Side-chain requirements of a minibinder against a phosphopantetheine-binding protein

The target is a phosphopantetheine-binding protein from Bacillales, or possibly one domain of it.

Target sequence: LVTGTMYVAPRTEAEHVLAEVWQSVLGINQVGMEDNFFELGGDSIKAIQVSSRLFQAGYKVEMKHLFAYPTVAALSPYME

Starting minibinder, 77 residues: PFSKNTVKKAKKAIKKGDSLDEVWDNVEDVLTDEQIEFLEDAFDIAASHFKSKYGDGEEGLKLYKNFHYQLLEDLKQ

In silico complex, binder last:
Amino acid sequence: LVTGTMYVAPRTEAEHVLAEVWQSVLGINQVGMEDNFFELGGDSIKAIQVSSRLFQAGYKVEMKHLFAYPTVAALSPYME
Amino acid sequence: PFSKNTVKKAKKAIKKGDSLDEVWDNVEDVLTDEQIEFLEDAFDIAASHFKSKYGDGEEGLKLYKNFHYQLLEDLKQ
């Protein structure tokens, strides 16, 4: 799947956690920080699964932020 | 957090529902305001998804319920 986006590796703990969760839910090997969740094959159901996985990992991330900020880089500041 | 007892009550409420709208109404009755705020968007998004893909029939309702059974297990303490 080619999106025209350059791969950007995770830098922070939050970015690493998000990337791993997205990789698990989407069933892909590598998620870059500027890759768009929905362009990688995500949908609203998978977004809910991401939210529950993040909750289990100790992060409360609002659903509206998952849809509004569809890259790891954009979403990671809302990881609390 | 979602205690084992809360998850049990919520699953029972889901099972009783005869439509996608009724499921949320039933679940809402057994949740705190904070829990409602957390789950409302997930139920709404899932309802739209399963209704759009499967219509209002029994198959869509069954899949919607099963999705939420698993979601609640994931959220259980």

The site is largely helical. It combines hydrophobic target residues (I45, I48, F55, M63 and F67) with polar ones (S44, Q49, S51, S52 and Q56) and a loop lysine, K60. The starting binder meets it mainly through helices 3 and 4. Every structure and binding effect described here is a computational prediction, not a measurement.

Each variant is compared with its parent, the best design up to that point. Both chains contain an I45 and an F67, so target residues are always identified as such, and all others belong to the binder.

1. Swapped into the starting design, P1W, I45L and A46L are predicted to impair binding. In helix 3 of the parent, I45 rests against target S44, I48 and F67, and A46 grazes target I45 and I48; the terminal P1 grazes target F55. The variant has no reliable pose. Added bulk may crowd the interface, but no single mutation can be blamed.

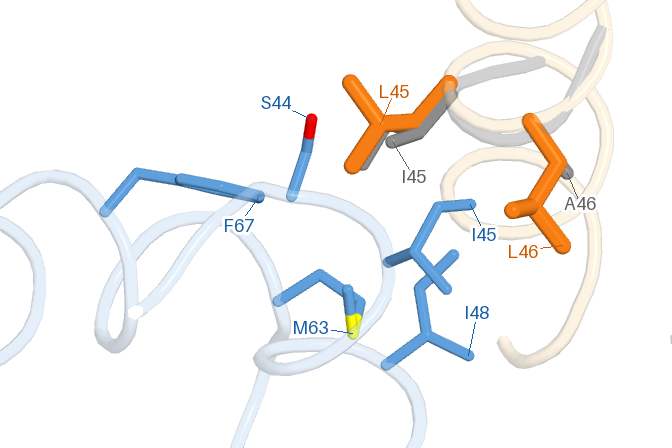
I45L and A46L overlaid on the parent's pose, with old side chains in gray, new ones in orange and target S44, I45, I48, M63 and F67 in blue. The close-ups each come from a single predicted structure, whose polar contacts are dashed; the text counts only contacts that most of the models share.

2. The expectation for F50L is that it weakens binding. F50, in helix 3, makes only marginal contact with target I45, yet with leucine the binder cannot be placed with confidence. So light a contact hardly explains the loss; the ring may also support the binder's own fold.

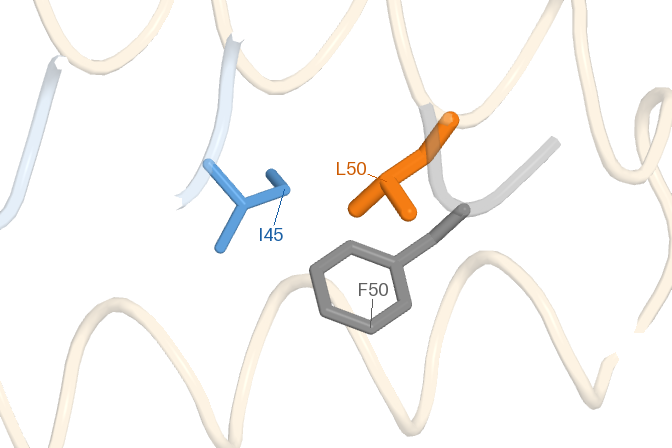
F50L beside target I45.

3. As a variant of the parent, H49L is a weaker binder in the model. H49, in helix 3, lies against target I45, and no dependable pose emerges once it is replaced. Leucine would ordinarily suit an isoleucine neighbour, so hydrophobicity alone appears insufficient here.

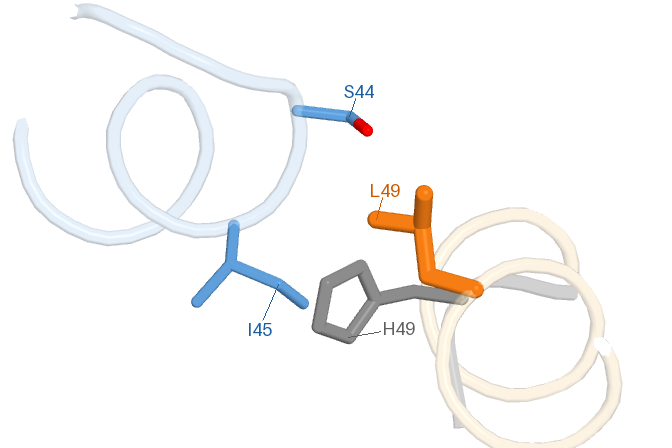
H49L overlaid on the parent's pose, with target S44 and I45.

4. Carrying H49M, the binder is expected to attach less firmly. Methionine is more flexible than leucine, but it too gives no trustworthy pose to replace the histidine's packing against target I45. Together, the two results suggest that the flat ring or its polarity matters.

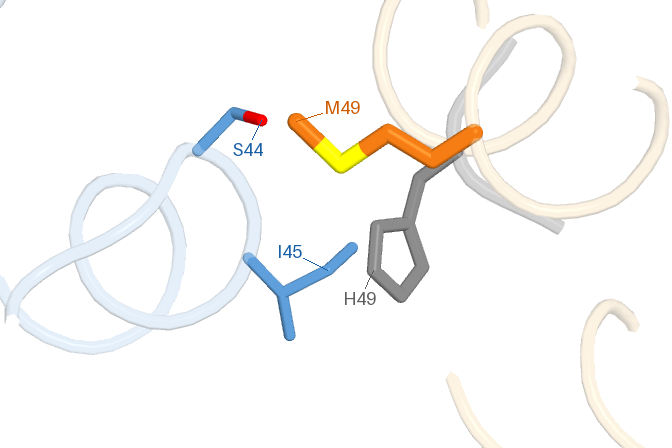
H49M overlaid on the parent's pose, with target S44 and I45.

5. With F38Y, F67L and D74E present, the binder's predicted hold loosens. In the parent, F38 in helix 3 meets target F55, while in helix 4 F67 covers target I45 and I48 and the D74 backbone hydrogen-bonds to target Q56. The new pose is uncertain. Loss of the ring at position 67 is a plausible cause, though it is not isolated.

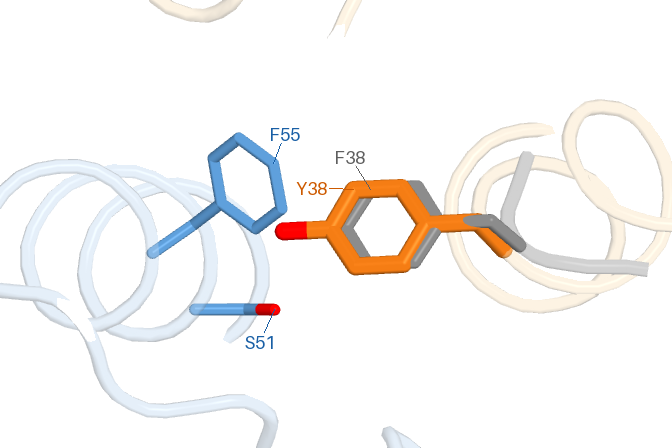
F38Y overlaid on the parent's pose, with target S51 and F55.

6. For E28K, F38Y and A42L, computed binding is sharply up. Y38 keeps the packing against target F55 and adds hydrogen bonds to the backbone and side chain of target S51. In helix 3, A42 only grazes target I48, whereas L42 packs against target I48 and M63. F2 also gains contact with target F55, while position 28, in helix 2, has no steady contact before or after. The new hydroxyl and fuller hydrophobic packing probably account for the gain, in unknown shares. This variant becomes the parent.

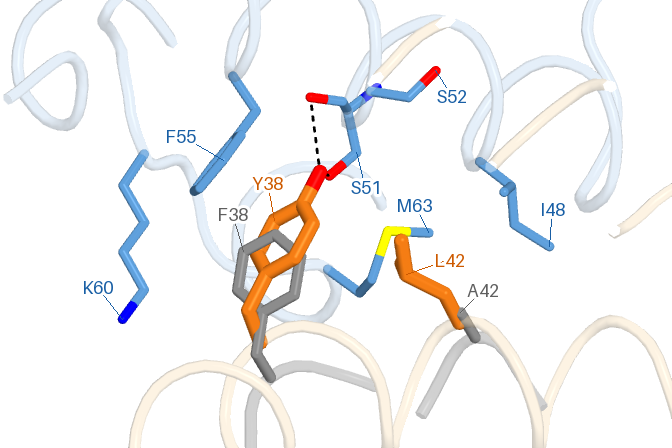
F38Y and A42L with target I48, S51, S52, F55, K60 and M63.

7. Introduced into the new parent, I14V, G17A and L42K greatly impair predicted binding. Positions 14, in helix 1, and 17, in a loop, make no lasting target contact in either design. K42 still reaches target I48 and M63, but brings a charge to a hydrophobic patch. Either that charge or an effect of the other mutations on the fold could be responsible.

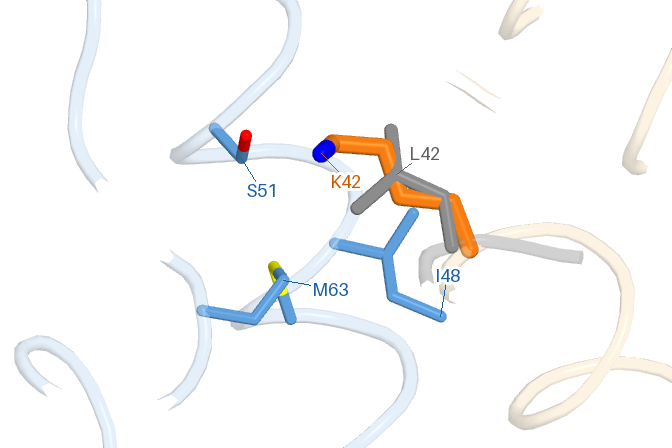
L42K with target I48, S51 and M63.

8. The expectation for P1G is that it strengthens binding. Proline at the N-terminus brushes target F55, and glycine brushes both target F55 and Q56. The contacts change little, but a more flexible terminus may settle more easily against this part of the site. P1G is carried forward.

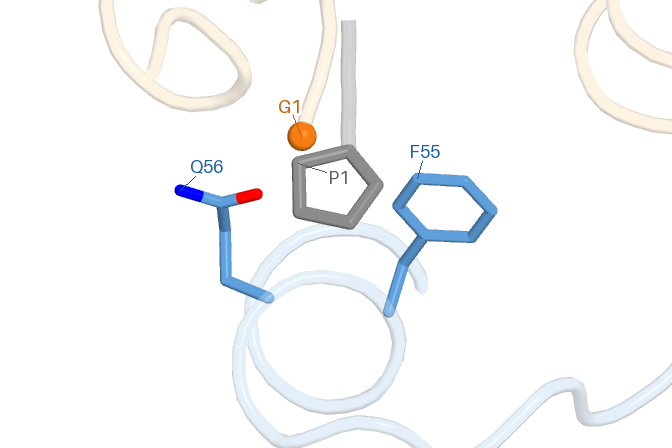
P1G with target F55 and Q56.

9. The variant with F2L, L42I and I45V is modelled as a much weaker binder. In the parent, F2 in the N-terminal loop lies on target F55, L42 and I45 share target I48 and M63, and I45 also reaches target F67. No convincing pose remains. All the replacements are hydrophobic, which suggests that size and branching matter at one or more of these positions.

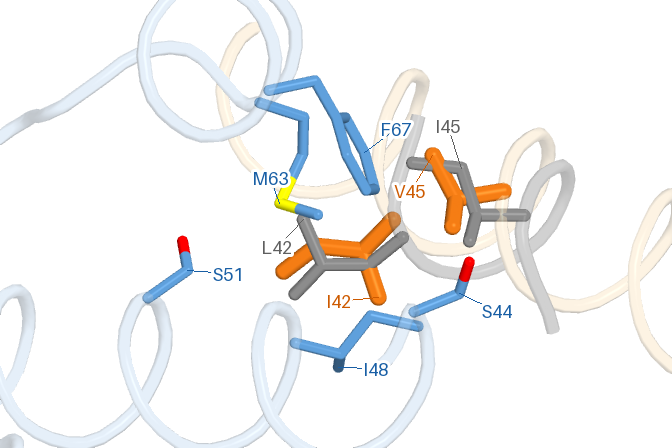
I45V and L42I with target S44, I48, S51, M63 and F67.

10. Carrying E59K, the binder is predicted to attach far less firmly. E59, in helix 4, has no steady contact with the target, yet reversing its charge leaves the complex poorly defined. The contacts do not explain this result.

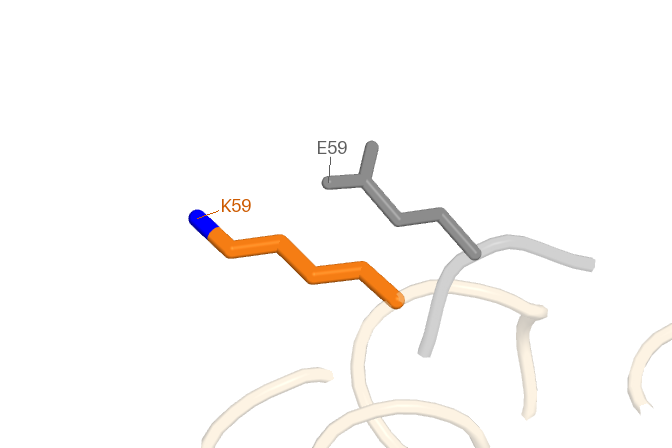
E59K, with no target residue near enough to be drawn.

11. When L42I, H49L and L75F are present, the computed hold loosens greatly. The parent sets L42 against target I48 and M63, H49 against target I45, and L75, in helix 4, against target S52 and F55. The variant cannot be positioned reliably. H49L is unfavorable alone in variant 3 and may contribute again, but the other mutations are not cleared.

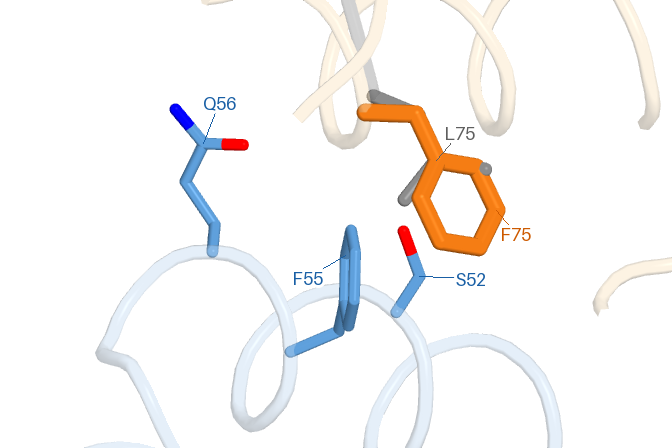
L75F with target S52, F55 and Q56.

12. For Y38W, L42K and H49Y, predicted binding is sharply down. W38 packs against target S51, S52 and F55 but lacks the tyrosine's hydrogen bonds to target S51. K42 retains contact with target I48 and M63, and Y49 with target I45, which F50 now also meets. Packing thus survives, and the lost hydrogen bonds are one possible cause among the combined changes.

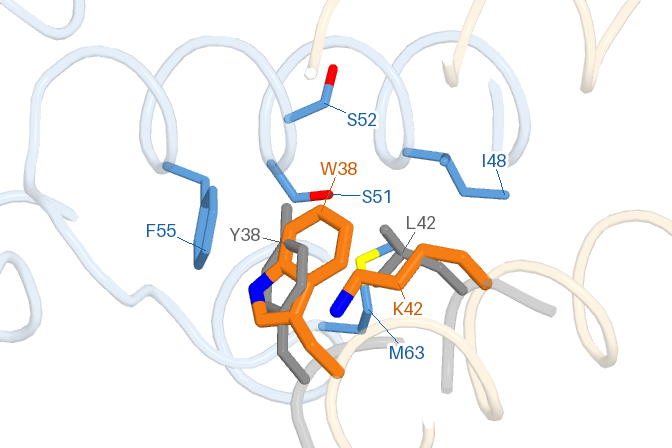
Y38W and L42K with target I48, S51, S52, F55 and M63.

13. Swapped into the parent alone, F2L severely impairs modelled binding. F2 lies against target F55, whereas L2 makes no stable contact with the target. The larger aromatic side chain seems necessary for this loop to engage the target's ring, and its loss may also explain much of variant 9.

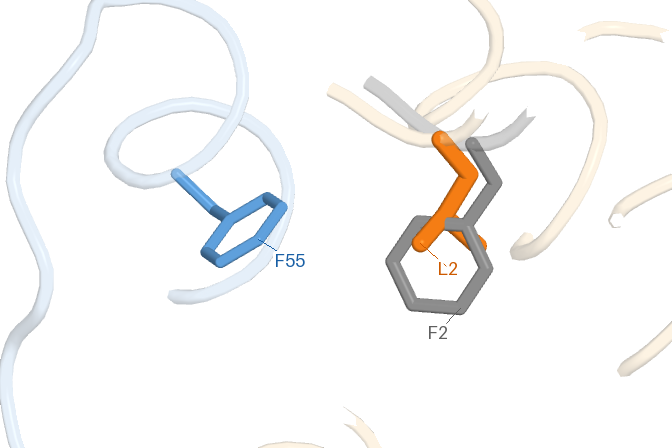
F2L beside target F55.

14. Together, Y38F, F67L and L75F are expected to weaken binding greatly. Y38F removes the hydroxyl that bonds to target S51, F67L shrinks the side chain covering target I45 and I48, and L75F enlarges the one against target S52 and F55. Each could be costly, but their effects cannot be separated, and the new pose is unresolved.

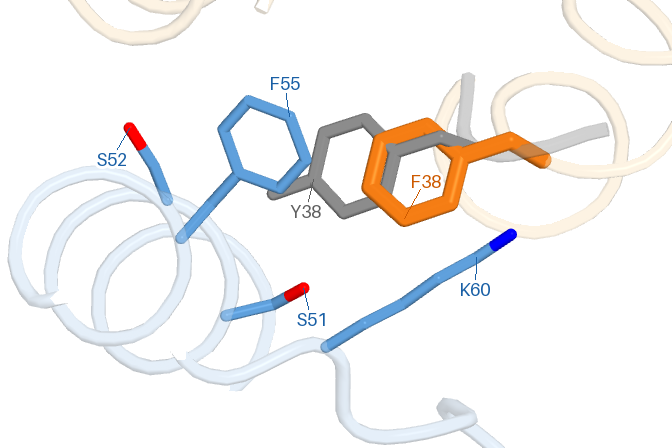
Y38F with target S51, S52, F55 and K60.

15. The variant with G1S, D18K and L42K is predicted to bind about as well as the parent, which is retained. S1 brushes target F55 but no longer target Q56, loop position 18 still has no steady contact, and Y38 loses its bond to the side chain of target S51. K42 keeps the leucine's contacts with target I48 and M63, presumably through its aliphatic stem. Lysine is therefore tolerated in this setting, and the losses in variants 7 and 12 cannot simply be assigned to it.

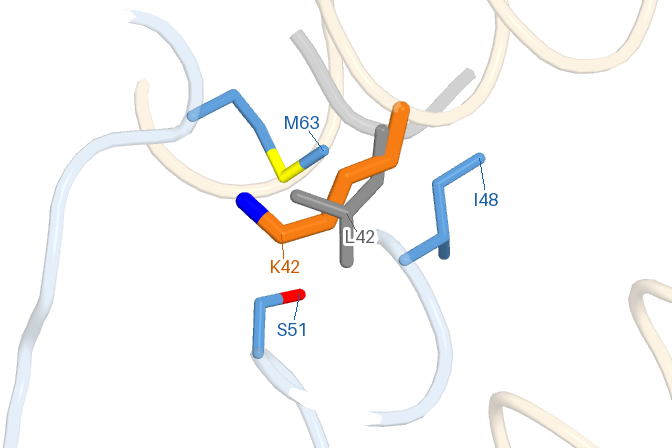
L42K with target I48, S51 and M63.

16. Carrying L20M, K51R and L63K, the binder is computed to attach more firmly. These positions, in helices 2, 3 and 4 respectively, have no steady target contact before or after. Elsewhere, F50 gains packing against target I45, and the L75 backbone gains a hydrogen bond to target Q56. The effect appears indirect, perhaps a small adjustment of the helices, and all three mutations pass into the parent.

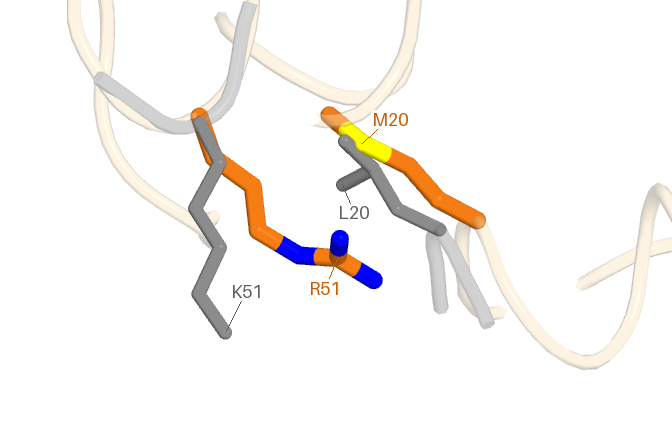
L20M and K51R, with no target residue near enough to be drawn.

17. With F2V, L42I and D74Y present, the predicted hold loosens greatly. The mutations alter residues that meet target F55, target I48 and M63, and target Q56, respectively, and no credible pose results. Loss of the F2 ring is a likely contributor, given variant 13. Isoleucine, which branches closer to the backbone than leucine, may also fit position 42 poorly.

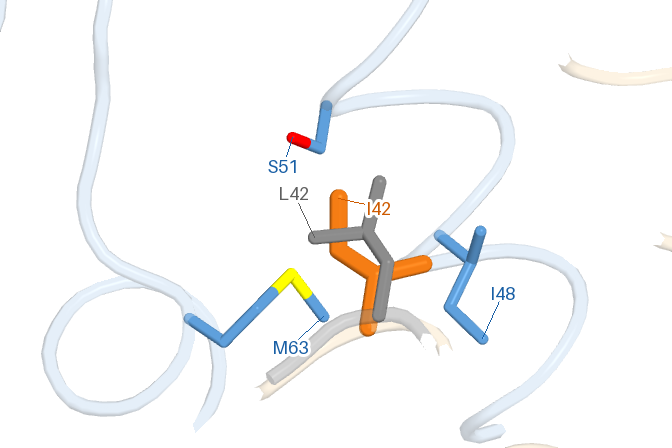
L42I overlaid on the parent's pose, with target I48, S51 and M63.

18. For F2W, A46I and L75I, computed binding is steeply down. In the parent, F2 and L75 both meet target F55, L75 also engages target S52 and Q56, and A46 lightly touches target I45 and I48. The variant's placement is uncertain. Extra bulk at positions 2 and 46, or altered branching at 75, could each disturb the fit.

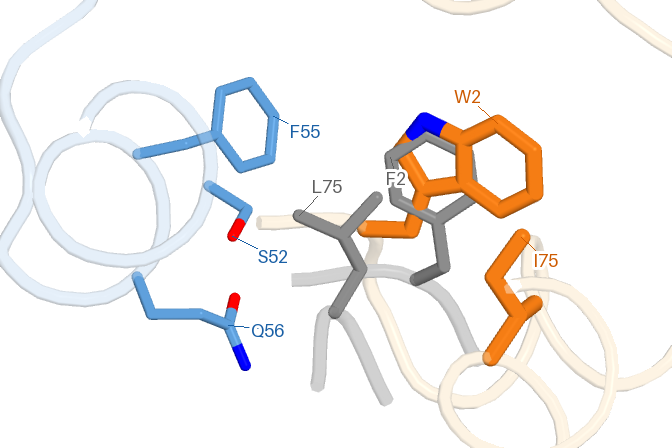
L75I and F2W overlaid on the parent's pose, with target S52, F55 and Q56.

19. Introduced into the parent, E34R, E37Q and K76E impair predicted binding. The salt bridge to target K60, made by E34 in the starting design, comes from its helix 3 neighbour E37 in this parent. Neutral Q37 loses it, and position 34 has no steady contact either way. In the C-terminal loop, E76 preserves the backbone bond to target Q56. Although I45 gains contact with target S44, G1 and L75 lose their bonds to target Q56, and Y38 its bond to the target S52 backbone. The thinner polar network plausibly explains the decline.

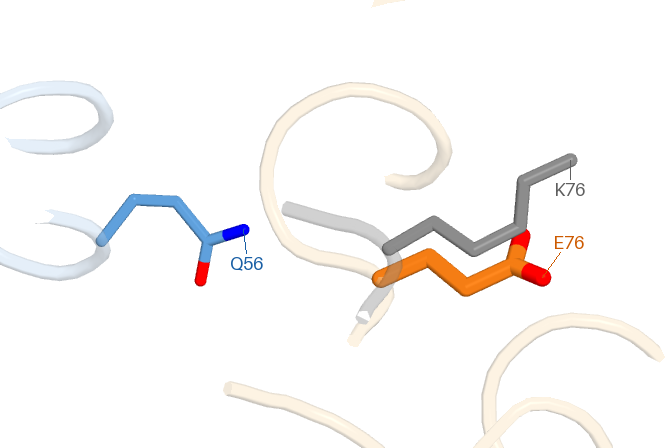
K76E beside target Q56.

The best design overall is variant 16, which carries P1G, L20M, E28K, F38Y, A42L, K51R and L63K. It is predicted to bind far better than the starting design, and its interface is modelled with confidence.

Final sequence: GFSKNTVKKAKKAIKKGDSMDEVWDNVKDVLTDEQIEYLEDLFDIAASHFRSKYGDGEEGLKKYKNFHYQLLEDLKQ

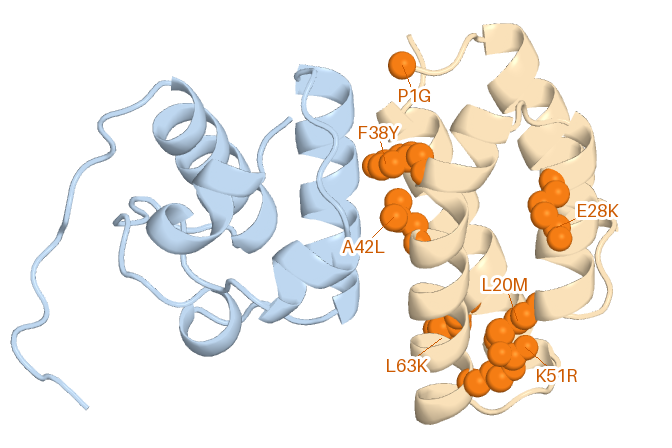
The final complex, with the target in pale blue, the binder in pale orange and side chains that differ from the start as orange spheres.

The predictions favor a binder that covers the target's hydrophobic residues with closely fitted side chains. Around target F55, they favor phenylalanine at position 2, leucine at 75 and tyrosine at 38, whose hydroxyl can also bond to target S51 and S52. Over target I48 and M63, they favor leucine at 42 and isoleucine at 45, flanked by D41 and L71, while H49, F50 and F67 gather around target I45. The polar contacts call for an acidic residue within reach of target K60 and for backbone groups near both termini that bond to target Q56.

Single mutations argue most directly against leucine at 2 or 50, leucine or methionine at 49, and lysine at 59, and they favor glycine over proline at 1. Combined mutations caution, less decisively, against removing the hydroxyl at 38, enlarging A46, shrinking F67 or reshaping the aliphatic side chains at 42, 45 and 75. Against this target, one hydrophobic residue is seldom predicted to stand in for another, and positions outside the interface cannot be assumed neutral.